# Antibody Fv mutants against an ACB domain-containing protein

The target is an ACB domain-containing protein: MDEKELEIRFQEAVEIASKMSQSELPQDVQLRLYAYYKQATFGTINYNNSADFDLRNAFKTNAWMQISHLSIDEAKELYTEAIHEIANSKK

The starting Fv, with each chain numbered sequentially: VH: QVQLVQSGAEVKKPGSSVKVSCKASGGTFSNYAYHWVRQAPGQGLEWMGGIDPLFRTIDYNQRFKGRVTITADESTSTAYMELSSLRSEDTAVYYCARLRRSFMGFEYADYWGQGTLVTVSS VL: DIVMTQTPLSLSVTPGQPASISCRSSQSLEDSNGVSLLHWYLQKPGQSPQLLIYFASRRASGVPDRFSGSGSGTDFTLKISRVEAEDVGVYYCMQNWQVPDTFGQGTKLEIK

The predicted pose of the binder on its target:
Amino acid sequence: MDEKELEIRFQEAVEIASKMSQSELPQDVQLRLYAYYKQATFGTINYNNSADFDLRNAFKTNAWMQISHLSIDEAKELYTEAIHEIANSKK
Amino acid sequence: QVQLVQSGAEVKKPGSSVKVSCKASGGTFSNYAYHWVRQAPGQGLEWMGGIDPLFRTIDYNQRFKGRVTITADESTSTAYMELSSLRSEDTAVYYCARLRRSFMGFEYADYWGQGTLVTVSS
Amino acid sequence: DIVMTQTPLSLSVTPGQPASISCRSSQSLEDSNGVSLLHWYLQKPGQSPQLLIYFASRRASGVPDRFSGSGSGTDFTLKISRVEAEDVGVYYCMQNWQVPDTFGQGTKLEIK
């Protein structure tokens, strides 16, 4: 899958995600989705680029750090897969 | 159905404290964040702070300089806001709001309480 | 703090006519994936605020389709295609991109 196709699929997943609420999902699922999105968007966490207000939350920061080994493309694929899996299970 | 029911109106003297409650129903209490917003008479909306019981975080608007304490009690599904060292300019309606979280982790207030009038006068 | 500026601050509209409210932020509210943390609330007379639009353009549940939001970055617009009497109140834009959350000054909508 080339980078252009992955970007299209990721943007489609973001569109789906913007319509869905995760508030009733368990904490670990919410943290995993958060971490994939941040890694896919910003890459590995960088405290020097601290305009991101979430850097003050220890749960969110730790979840993001735990996947710092993933490339941006790997994170995009994992986020896209997770969104589609959850969207299909709600049918 | 989602409902946020706040405690009743209060009249307070300057220098005292007030604690407003917000009882939530219609969801899993600890899965949502709860924010406090006030509105002085004839004025706009001012964010005071919020608590996220799921992620155990609390954020405050620094303009209140530690006068605000926000807490939550999962066992009673109730969020609290306490404002200390009250001044006449703290006279306002105080609202609680529940924040819904998207699959991207971004939040927005989807339901608001009825508001609690706090009047500070000597 | 991010400053939110609404224009106009007051709007008087004949029933059935369109209305448009502008909101500008002092810095971008948009992430690199095109998601804007800009929301619109309506406070009807004597009531609590209620959510109309989230993420700049998405209508909240139960909000009529005559309400629409658009914009990105620092410039956002709320439109009402056909104003009805029940639409009277004060409209606020709000950002939660950066702590502290901040609101615009409000736009009061009245019927002529």
């Amino acid at each position: 899958m080339d980078e252009k196709e992955l970007e299209i699929r990721f943007q489609e997943a973001v569109e789906i995600a913007s319509k869905m609420s995760q508030s009733e999902l368990p904490q670990d699922v919410q943290l995993r989705l958060y971490a994939y999105y941040k890694q896919a968007t910003f890459g590995t966490i960088n405290y020097n680029n601290s305009a991101d207000f979430d850097l003050r939350n220890a749960f969110k920061t730790n979840a993001w750090m735990q996947i710092s080994h993933l490339s941006i493309d790997e994170a995009k694929e994992l986020y896209t897969e997770a969104i589609h899996e959850i969207a299909n299970s709600k049918k | 159905q989602v409902q946020l029911v706040q405690s009743g109106a209060e009249v307070k003297k300057p220098g005292s404290s007030v604690k407003v409650s917000c009882k939530a129903s219609g969801g899993t209490f600890s899965n949502y964040a709860y924010h406090w917003v006030r509105q002085a008479p004839g004025q706009g909306l001012e964010w005071m702070g919020g608590i996220d019981p799921l992620f155990r975080t609390i954020d405050y608007n620094q303009r209140f300089k530690g006068r605000v304490t926000i807490t939550a009690d999962e066992s009673t599904s109730t969020a609290y806001m306490e404002l200390s060292s009250l001044r006449s300019e703290d006279t306002a309606v105080y609202y609680c709001a529940r924040l819904r979280r998207s699959f991207m982790g971004f939040e927005y207030a989807d339901y608001w309480g009825q508001g609690t009038l706090v009047t500070v006068s000597s | 703090d991010i400053v939110m500026t609404q224009t106009p601050l007051s709007l008087s509209v004949t029933p059935g006519q369109p209305a448009s409210i502008s909101c500008r932020s002092s810095q971008s509210l948009e992430d690199s994936n095109g998601v804007s943390l800009l929301h619109w609330y309506l406070q009807k007379p004597g009531q609590s605020p209620q959510l109309l639009i989230y993420f700049a353009s998405r209508r909240a549940s139960g909000v009529p389709d005559r309400f629409s939001g658009s914009g990105s970055g620092t410039d956002f617009t709320l439109k009402i295609s056909r104003v009805e009497a029940e639409d009277v109140g004060v409209y606020y834009c709000m950002q939660n991109w950066q702590v502290p959350d901040t609101f615009g000054q409000g736009t009061k909508l009245e019927i002529k």

Every structure and effect described here comes from computational prediction, not from measurement.

## CDR-H3 and its neighboring loops

The first mutant combines heavy-chain T57S and S102N with light-chain V99Q, and the predicted verdict is an improved binder. Heavy-chain S57 hydrogen bonds to target N57, where threonine only packed. Heavy-chain N102 keeps its backbone bond to target Q22, and also rests on target S18 and bonds to its backbone. Light-chain position 99 makes no lasting contact either way. The new bonds may outweigh the CDR-H1 contacts lost at target E24, though no mutation is tested alone. All three carry forward.

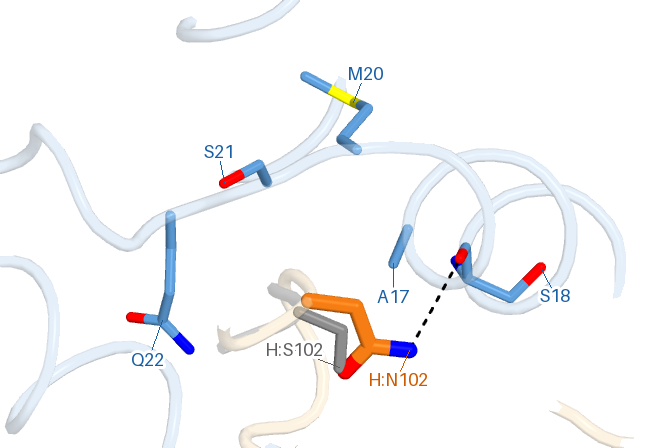
Heavy-chain S102N, with the old side chain gray, the new one orange, and target residues including S18 and Q22 blue. Dashes in these pictures mark polar contacts in a single prediction; the discussion ignores those that don't recur across predictions.

Relative to the best design so far, heavy-chain L99T, F103N and F106I together are predicted to disfavor complex formation. F103 sits among target A17, M20, L25, L33, I83 and I86, while its backbone bonds to A17, M20 and Y79. N103 has only a backbone bond to target Q22. Heavy-chain positions 99 and 106 had little contact to lose, which makes 103 the likeliest cause. The set is dropped.

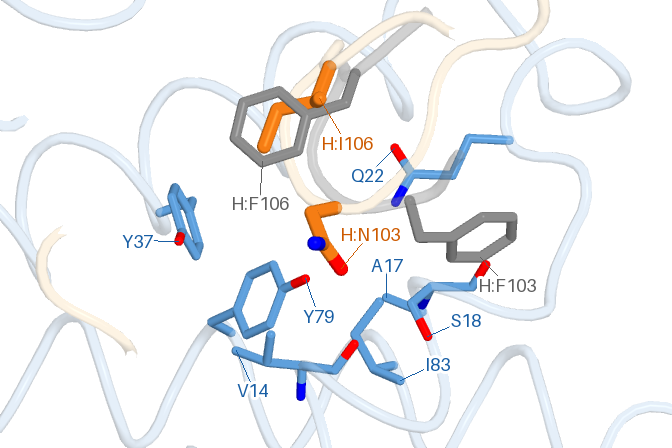
Heavy-chain F103N and F106I with target A17, Q22, Y37 and Y79.

Heavy-chain F103V with light-chain D31I and F55D greatly weakens predicted binding. The mutant cannot be placed reliably on the target, so its contacts are unknown. Isoleucine cannot make the hydrogen bond from light-chain D31 to target Y37, and a branched valine might disturb the backbone bonds at heavy-chain 103. Light-chain F55 only grazed target S18. These contributions cannot be separated.

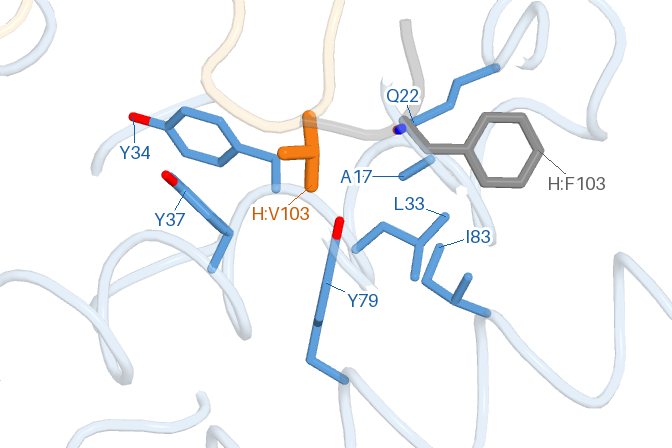
Heavy-chain F103V with target A17, L33, Y79 and I83.

## CDR-L1 and the H1, H2 and L2 contacts

The sequence containing light-chain N33K is predicted to bind far more loosely. N33 hydrogen bonds to target Q11, Y37 and T41, and lies against Y37. The lysine mutant yields no trustworthy complex. A short amide can both donate and accept hydrogen bonds, and a long, charged side chain that only donates probably cannot serve the same partners. N33 stays.

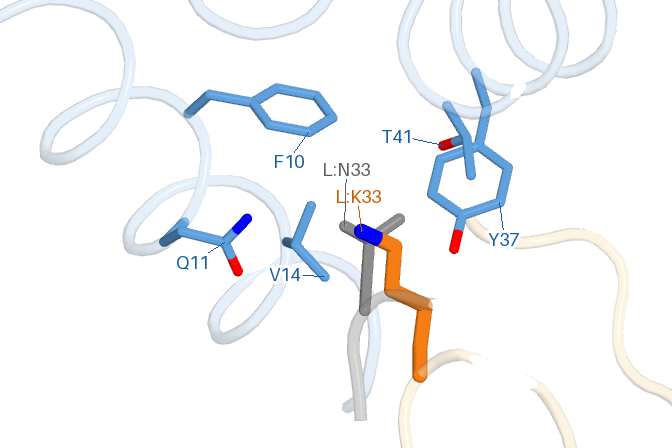
Light-chain N33K with target Q11, Y37 and T41.

With heavy-chain Y32K and N102Q plus light-chain F55Y, modelled binding trails far behind the best design so far. Beforehand, heavy-chain Y32 lies against target S23, heavy-chain N102 bonds to the backbone of target S18, and light-chain F55 brushes S18. Afterward, the binding geometry is uncertain. Glutamine's extra methylene could misplace the amide, but either of the other mutations could also contribute.

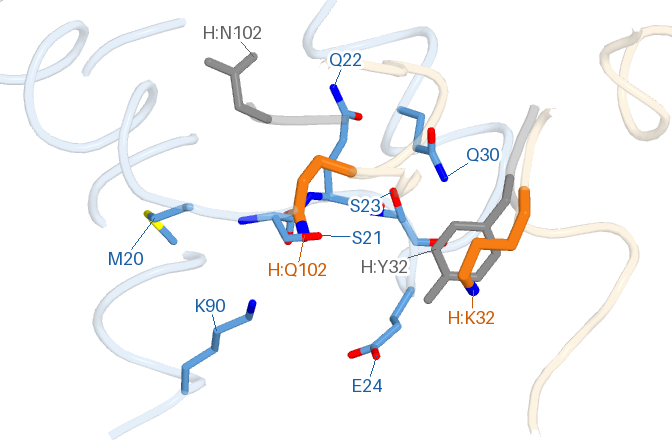
Heavy-chain N102Q and Y32K, laid onto the earlier design's pose, with target S21, Q22, S23 and E24.

The computed outcome of heavy-chain F55Y with light-chain N33D and R58A is a large loss of binding. No dependable pose remains to inspect. Heavy-chain F55 had packed against target L31 and K60, and light-chain R58 had formed a salt bridge with target E15. N33D keeps the shape of asparagine but loses its donor and adds a charge, which may upset the bonds to target Q11, Y37 and T41.

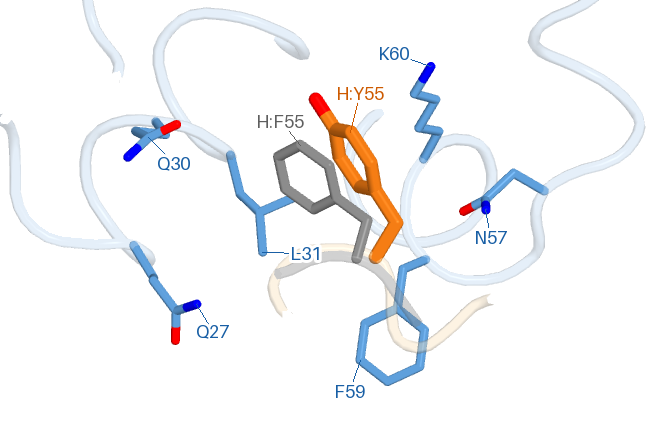
Heavy-chain F55Y with target L31, N57, F59 and K60.

For heavy-chain Y32K alone, the predicted verdict is an impaired binder. Lysine still contacts target S23, but heavy-chain R101 loses its backbone bond to that residue. Other contacts appear, including a bond from heavy-chain T28 to target E24, so the contacts explain the result only partly. The loss is smaller than in the triple containing Y32K, suggesting that its companions added to the damage.

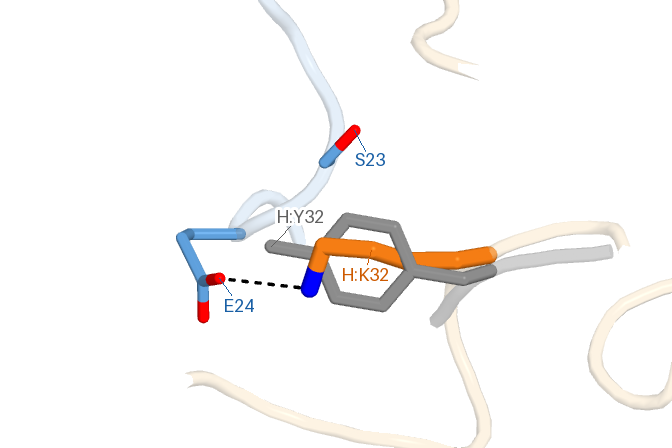
Heavy-chain Y32K with target S23 and E24.

## CDR-L2 beside target E15, S18 and K19

Relative to the best design so far, light-chain R58N seems to leave predicted complex formation unaffected. Arginine forms a salt bridge with target E15 and a hydrogen bond to S18, but also brings its positive charge near target K19. Asparagine only skims K19. Losing attraction and repulsion together may roughly cancel out, and R58 is retained.

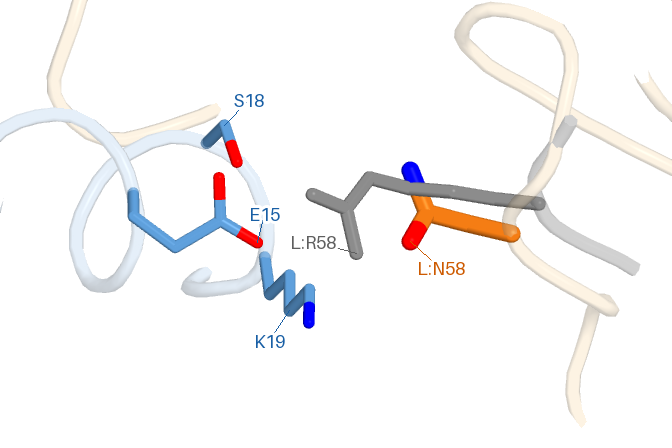
Light-chain R58N with target E15, S18 and K19.

Light-chain R58T leaves computed binding about as it is. Threonine gives up the contacts with target E15, S18 and K19 and makes no persistent ones of its own. Arginine therefore seems to add little overall, as is common for surface salt bridges that compete with water. The mutation is not carried forward.

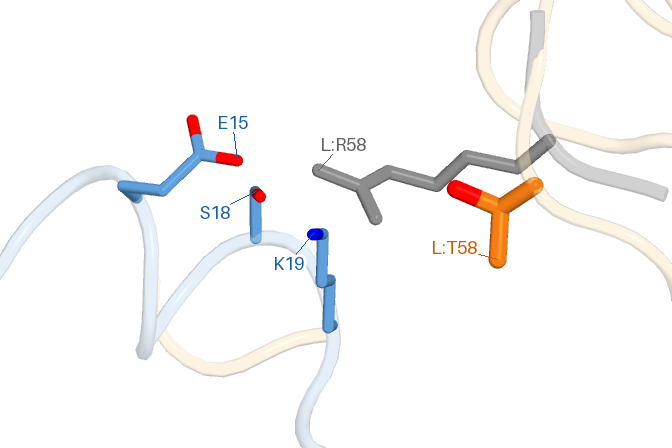
Light-chain R58T beside target E15, S18 and K19.

## Heavy-chain positions 102 and 103 and the light-chain loops

The sequence containing heavy-chain F103E is expected to bind more loosely. Glutamate still touches target A17, M20 and Q22, but the backbone bonds to A17, M20 and Y79 give way to a bond to Q22. Contact with target L25, L33, I83 and I86 also disappears. A carboxylate is probably unwelcome in this nonpolar pocket and may pull the loop backbone out of position.

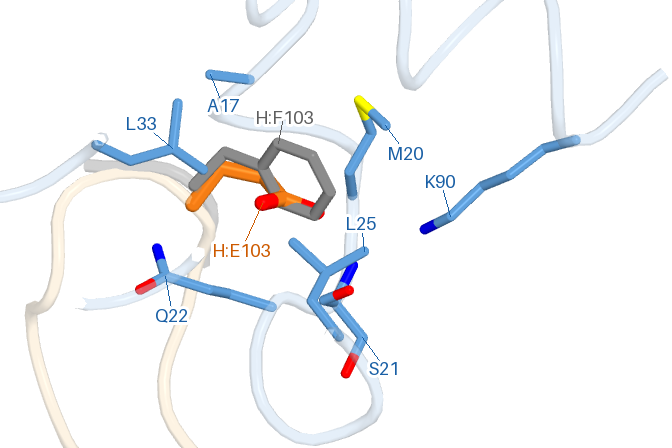
Heavy-chain F103E with target A17, M20, Q22 and L33.

Predicted binding by the mutant with heavy-chain N102V and light-chain N33D and Q99N falls far short of the best design so far. Its placement on the target is unresolved. Valine lacks the amide that bonded to target S18, while light-chain Q99 had no stable contact to lose. Every mutant replacing light-chain N33 has fared very badly, which casts suspicion on N33D without isolating it.

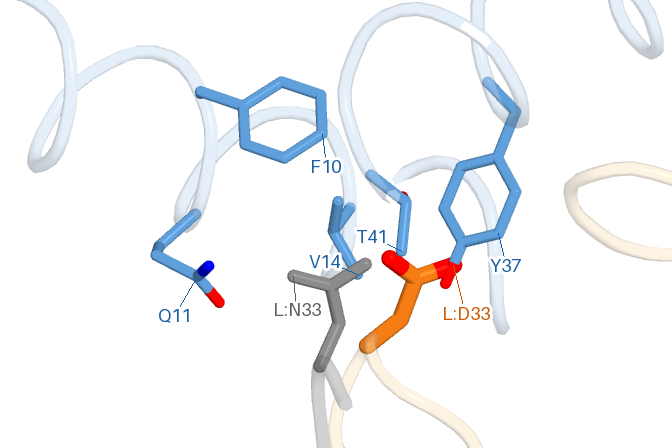
Light-chain N33D, laid onto the earlier design's pose, with target Q11, Y37 and T41.

The outcome of heavy-chain F103A is a predicted gain in binding. Alanine no longer reaches target L25, L33, I83 or I86, yet it still packs against A17 and M20 and keeps the backbone bonds to A17, M20 and Y79. Heavy-chain M104 also gains contact with target A17. Asparagine and glutamate both lost those bonds, so seating the backbone appears to matter more than filling the pocket. This becomes the best design so far.

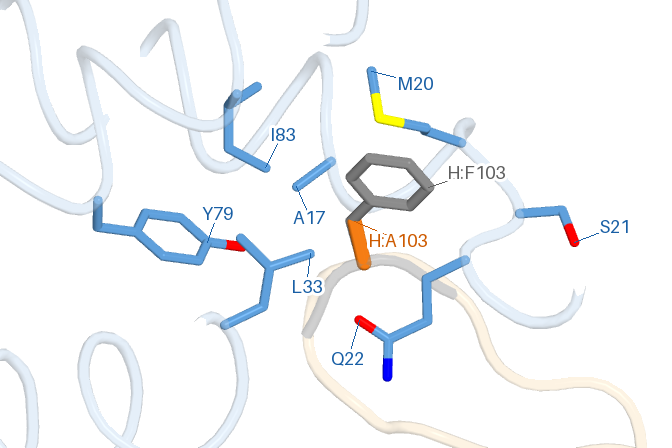
Heavy-chain F103A with target A17, M20, L33, Y79 and I83.

## The arginines of CDR-H2 and CDR-L2

For heavy-chain R56M, the modelled verdict is an equivalent binder. Both side chains lie against target F59. That contact probably uses the aliphatic stretch they have in common and has little need for the charge. The design keeps R56.

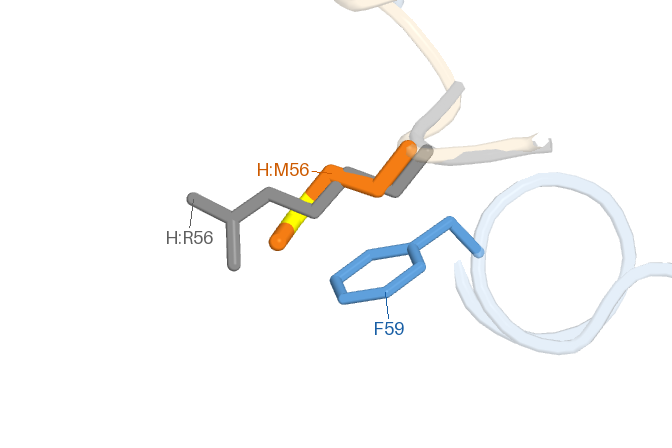
Heavy-chain R56M with target F59.

Compared with the best design so far, light-chain R58K is predicted to make no real difference to complex formation. In this background, arginine bonds to target S18 and sits against the like-charged K19. Lysine packs against both without the hydrogen bond. This fits the tolerance seen with asparagine and threonine, and R58 stays.

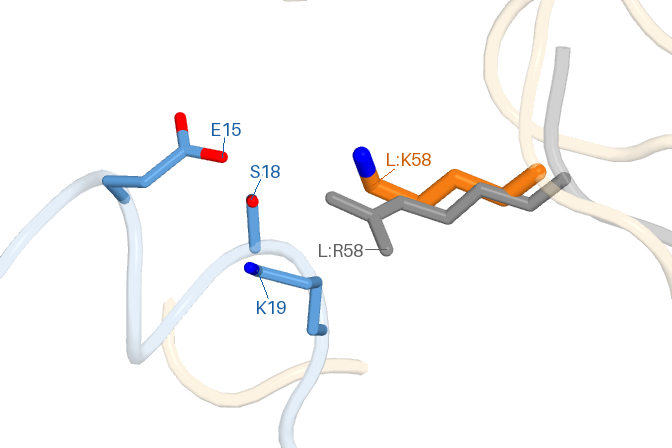
Light-chain R58K with target E15, S18 and K19.

## Along the CDR-H3 loop

Heavy-chain R100G strengthens predicted binding. Arginine had a hydrogen bond to target S21 and a salt bridge with E24, whereas glycine merely grazes target S23. Elsewhere, heavy-chain N31 gains a bond to target Q27, and heavy-chain F106 settles against target Y37. The local contacts do not explain the gain, but less bulk or a freer backbone may let the surrounding loops sit better. R100G carries forward.

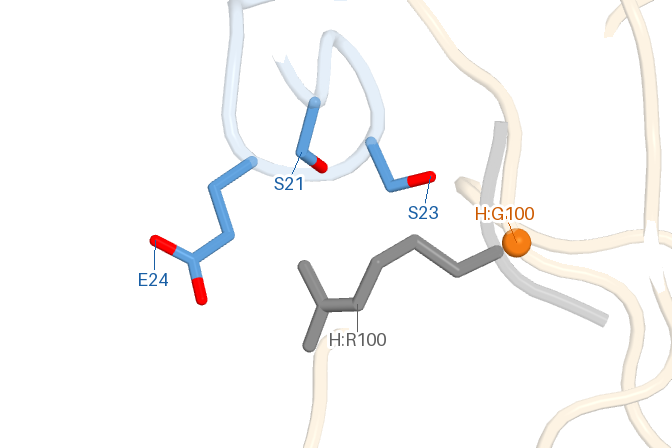
Heavy-chain R100G with target S21, S23 and E24.

The sequence containing heavy-chain M104V is computed to bind more loosely. Methionine spans target V14, A17, S18 and Y37. Valine keeps the others but misses V14, and heavy-chain F106 loses its packing against target Y37. This helical surface seems to suit a long, flexible hydrophobic side chain better than a short, branched one, and M104 stays.

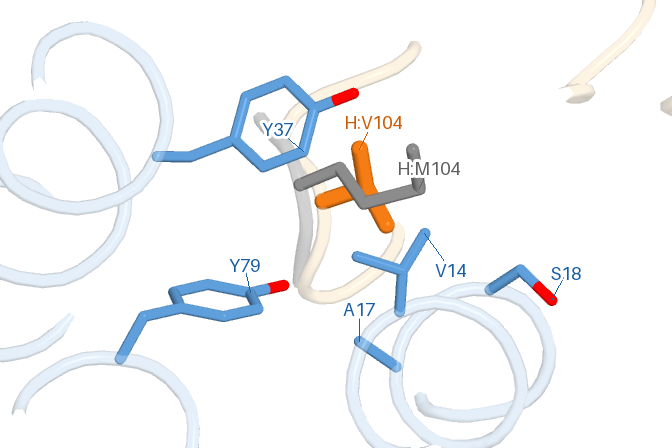
Heavy-chain M104V with target V14, A17, S18 and Y37.

With heavy-chain I58Q and A103T plus light-chain Q98M, predicted binding lags far behind the best design so far. No credible pose emerges. Of the replaced residues, only heavy-chain A103 consistently touched the target, and a branched threonine might crowd its backbone bonds to target A17, M20 and Y79. The other mutations could act indirectly through loop shape, so the cause stays open.

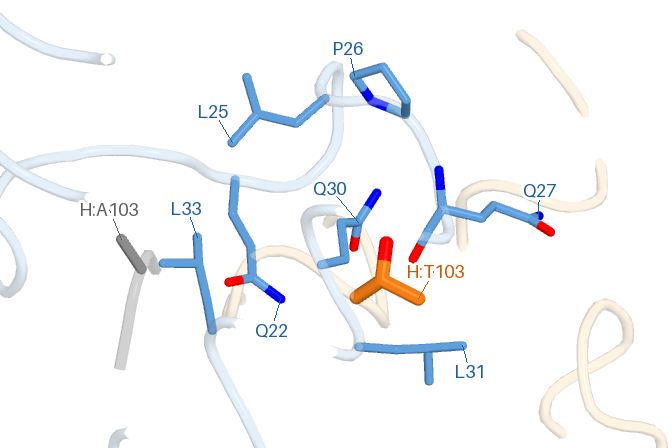
Heavy-chain A103T, laid onto the earlier design's pose, with target Q22, L25, Q30 and L33.

## The whole interface

The best design overall carries heavy-chain T57S, R100G, S102N and F103A with light-chain V99Q. Its predicted binding is far better than that of the starting Fv, and its interface is modelled with confidence.

Its sequence: VH: QVQLVQSGAEVKKPGSSVKVSCKASGGTFSNYAYHWVRQAPGQGLEWMGGIDPLFRSIDYNQRFKGRVTITADESTSTAYMELSSLRSEDTAVYYCARLGRNAMGFEYADYWGQGTLVTVSS VL: DIVMTQTPLSLSVTPGQPASISCRSSQSLEDSNGVSLLHWYLQKPGQSPQLLIYFASRRASGVPDRFSGSGSGTDFTLKISRVEAEDVGVYYCMQNWQQPDTFGQGTKLEIK

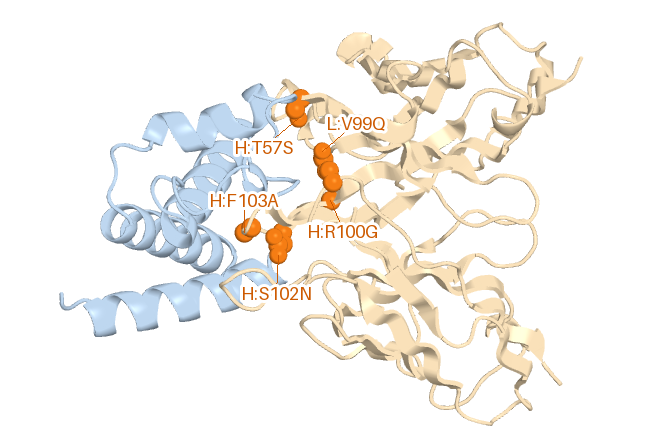
The final complex, with the target pale blue, the binder pale orange, and side chains that differ from the start as orange spheres.

The predictions favor a CDR-H3 whose backbone bonds directly to the target, through heavy-chain 101 to target Q22 and S23, and through heavy-chain 103 to target A17, M20 and Y79. Within that loop they prefer glycine over arginine at 100, a small alanine at 103 and a long hydrophobic methionine at 104. Heavy-chain N102 and S57 supply short polar side chains for target S18 and N57, though their benefit is only seen in combination.

They also favor keeping the light-chain N33 amide among target Q11, Y37 and T41, and heavy-chain Y32 against target S23. Light-chain D31 bonds to target Y37, and heavy-chain L54 and F55 cover target L31, but none of these is tested alone. Light-chain 58 tolerates several polar residues, and heavy-chain 56 accepts methionine.

The predictions argue against lysine at light-chain 33 or heavy-chain 32, glutamate at heavy-chain 103 and valine at heavy-chain 104. Aspartate at light-chain 33 and asparagine or branched residues at heavy-chain 103 also look risky, on the weaker evidence of combined mutations.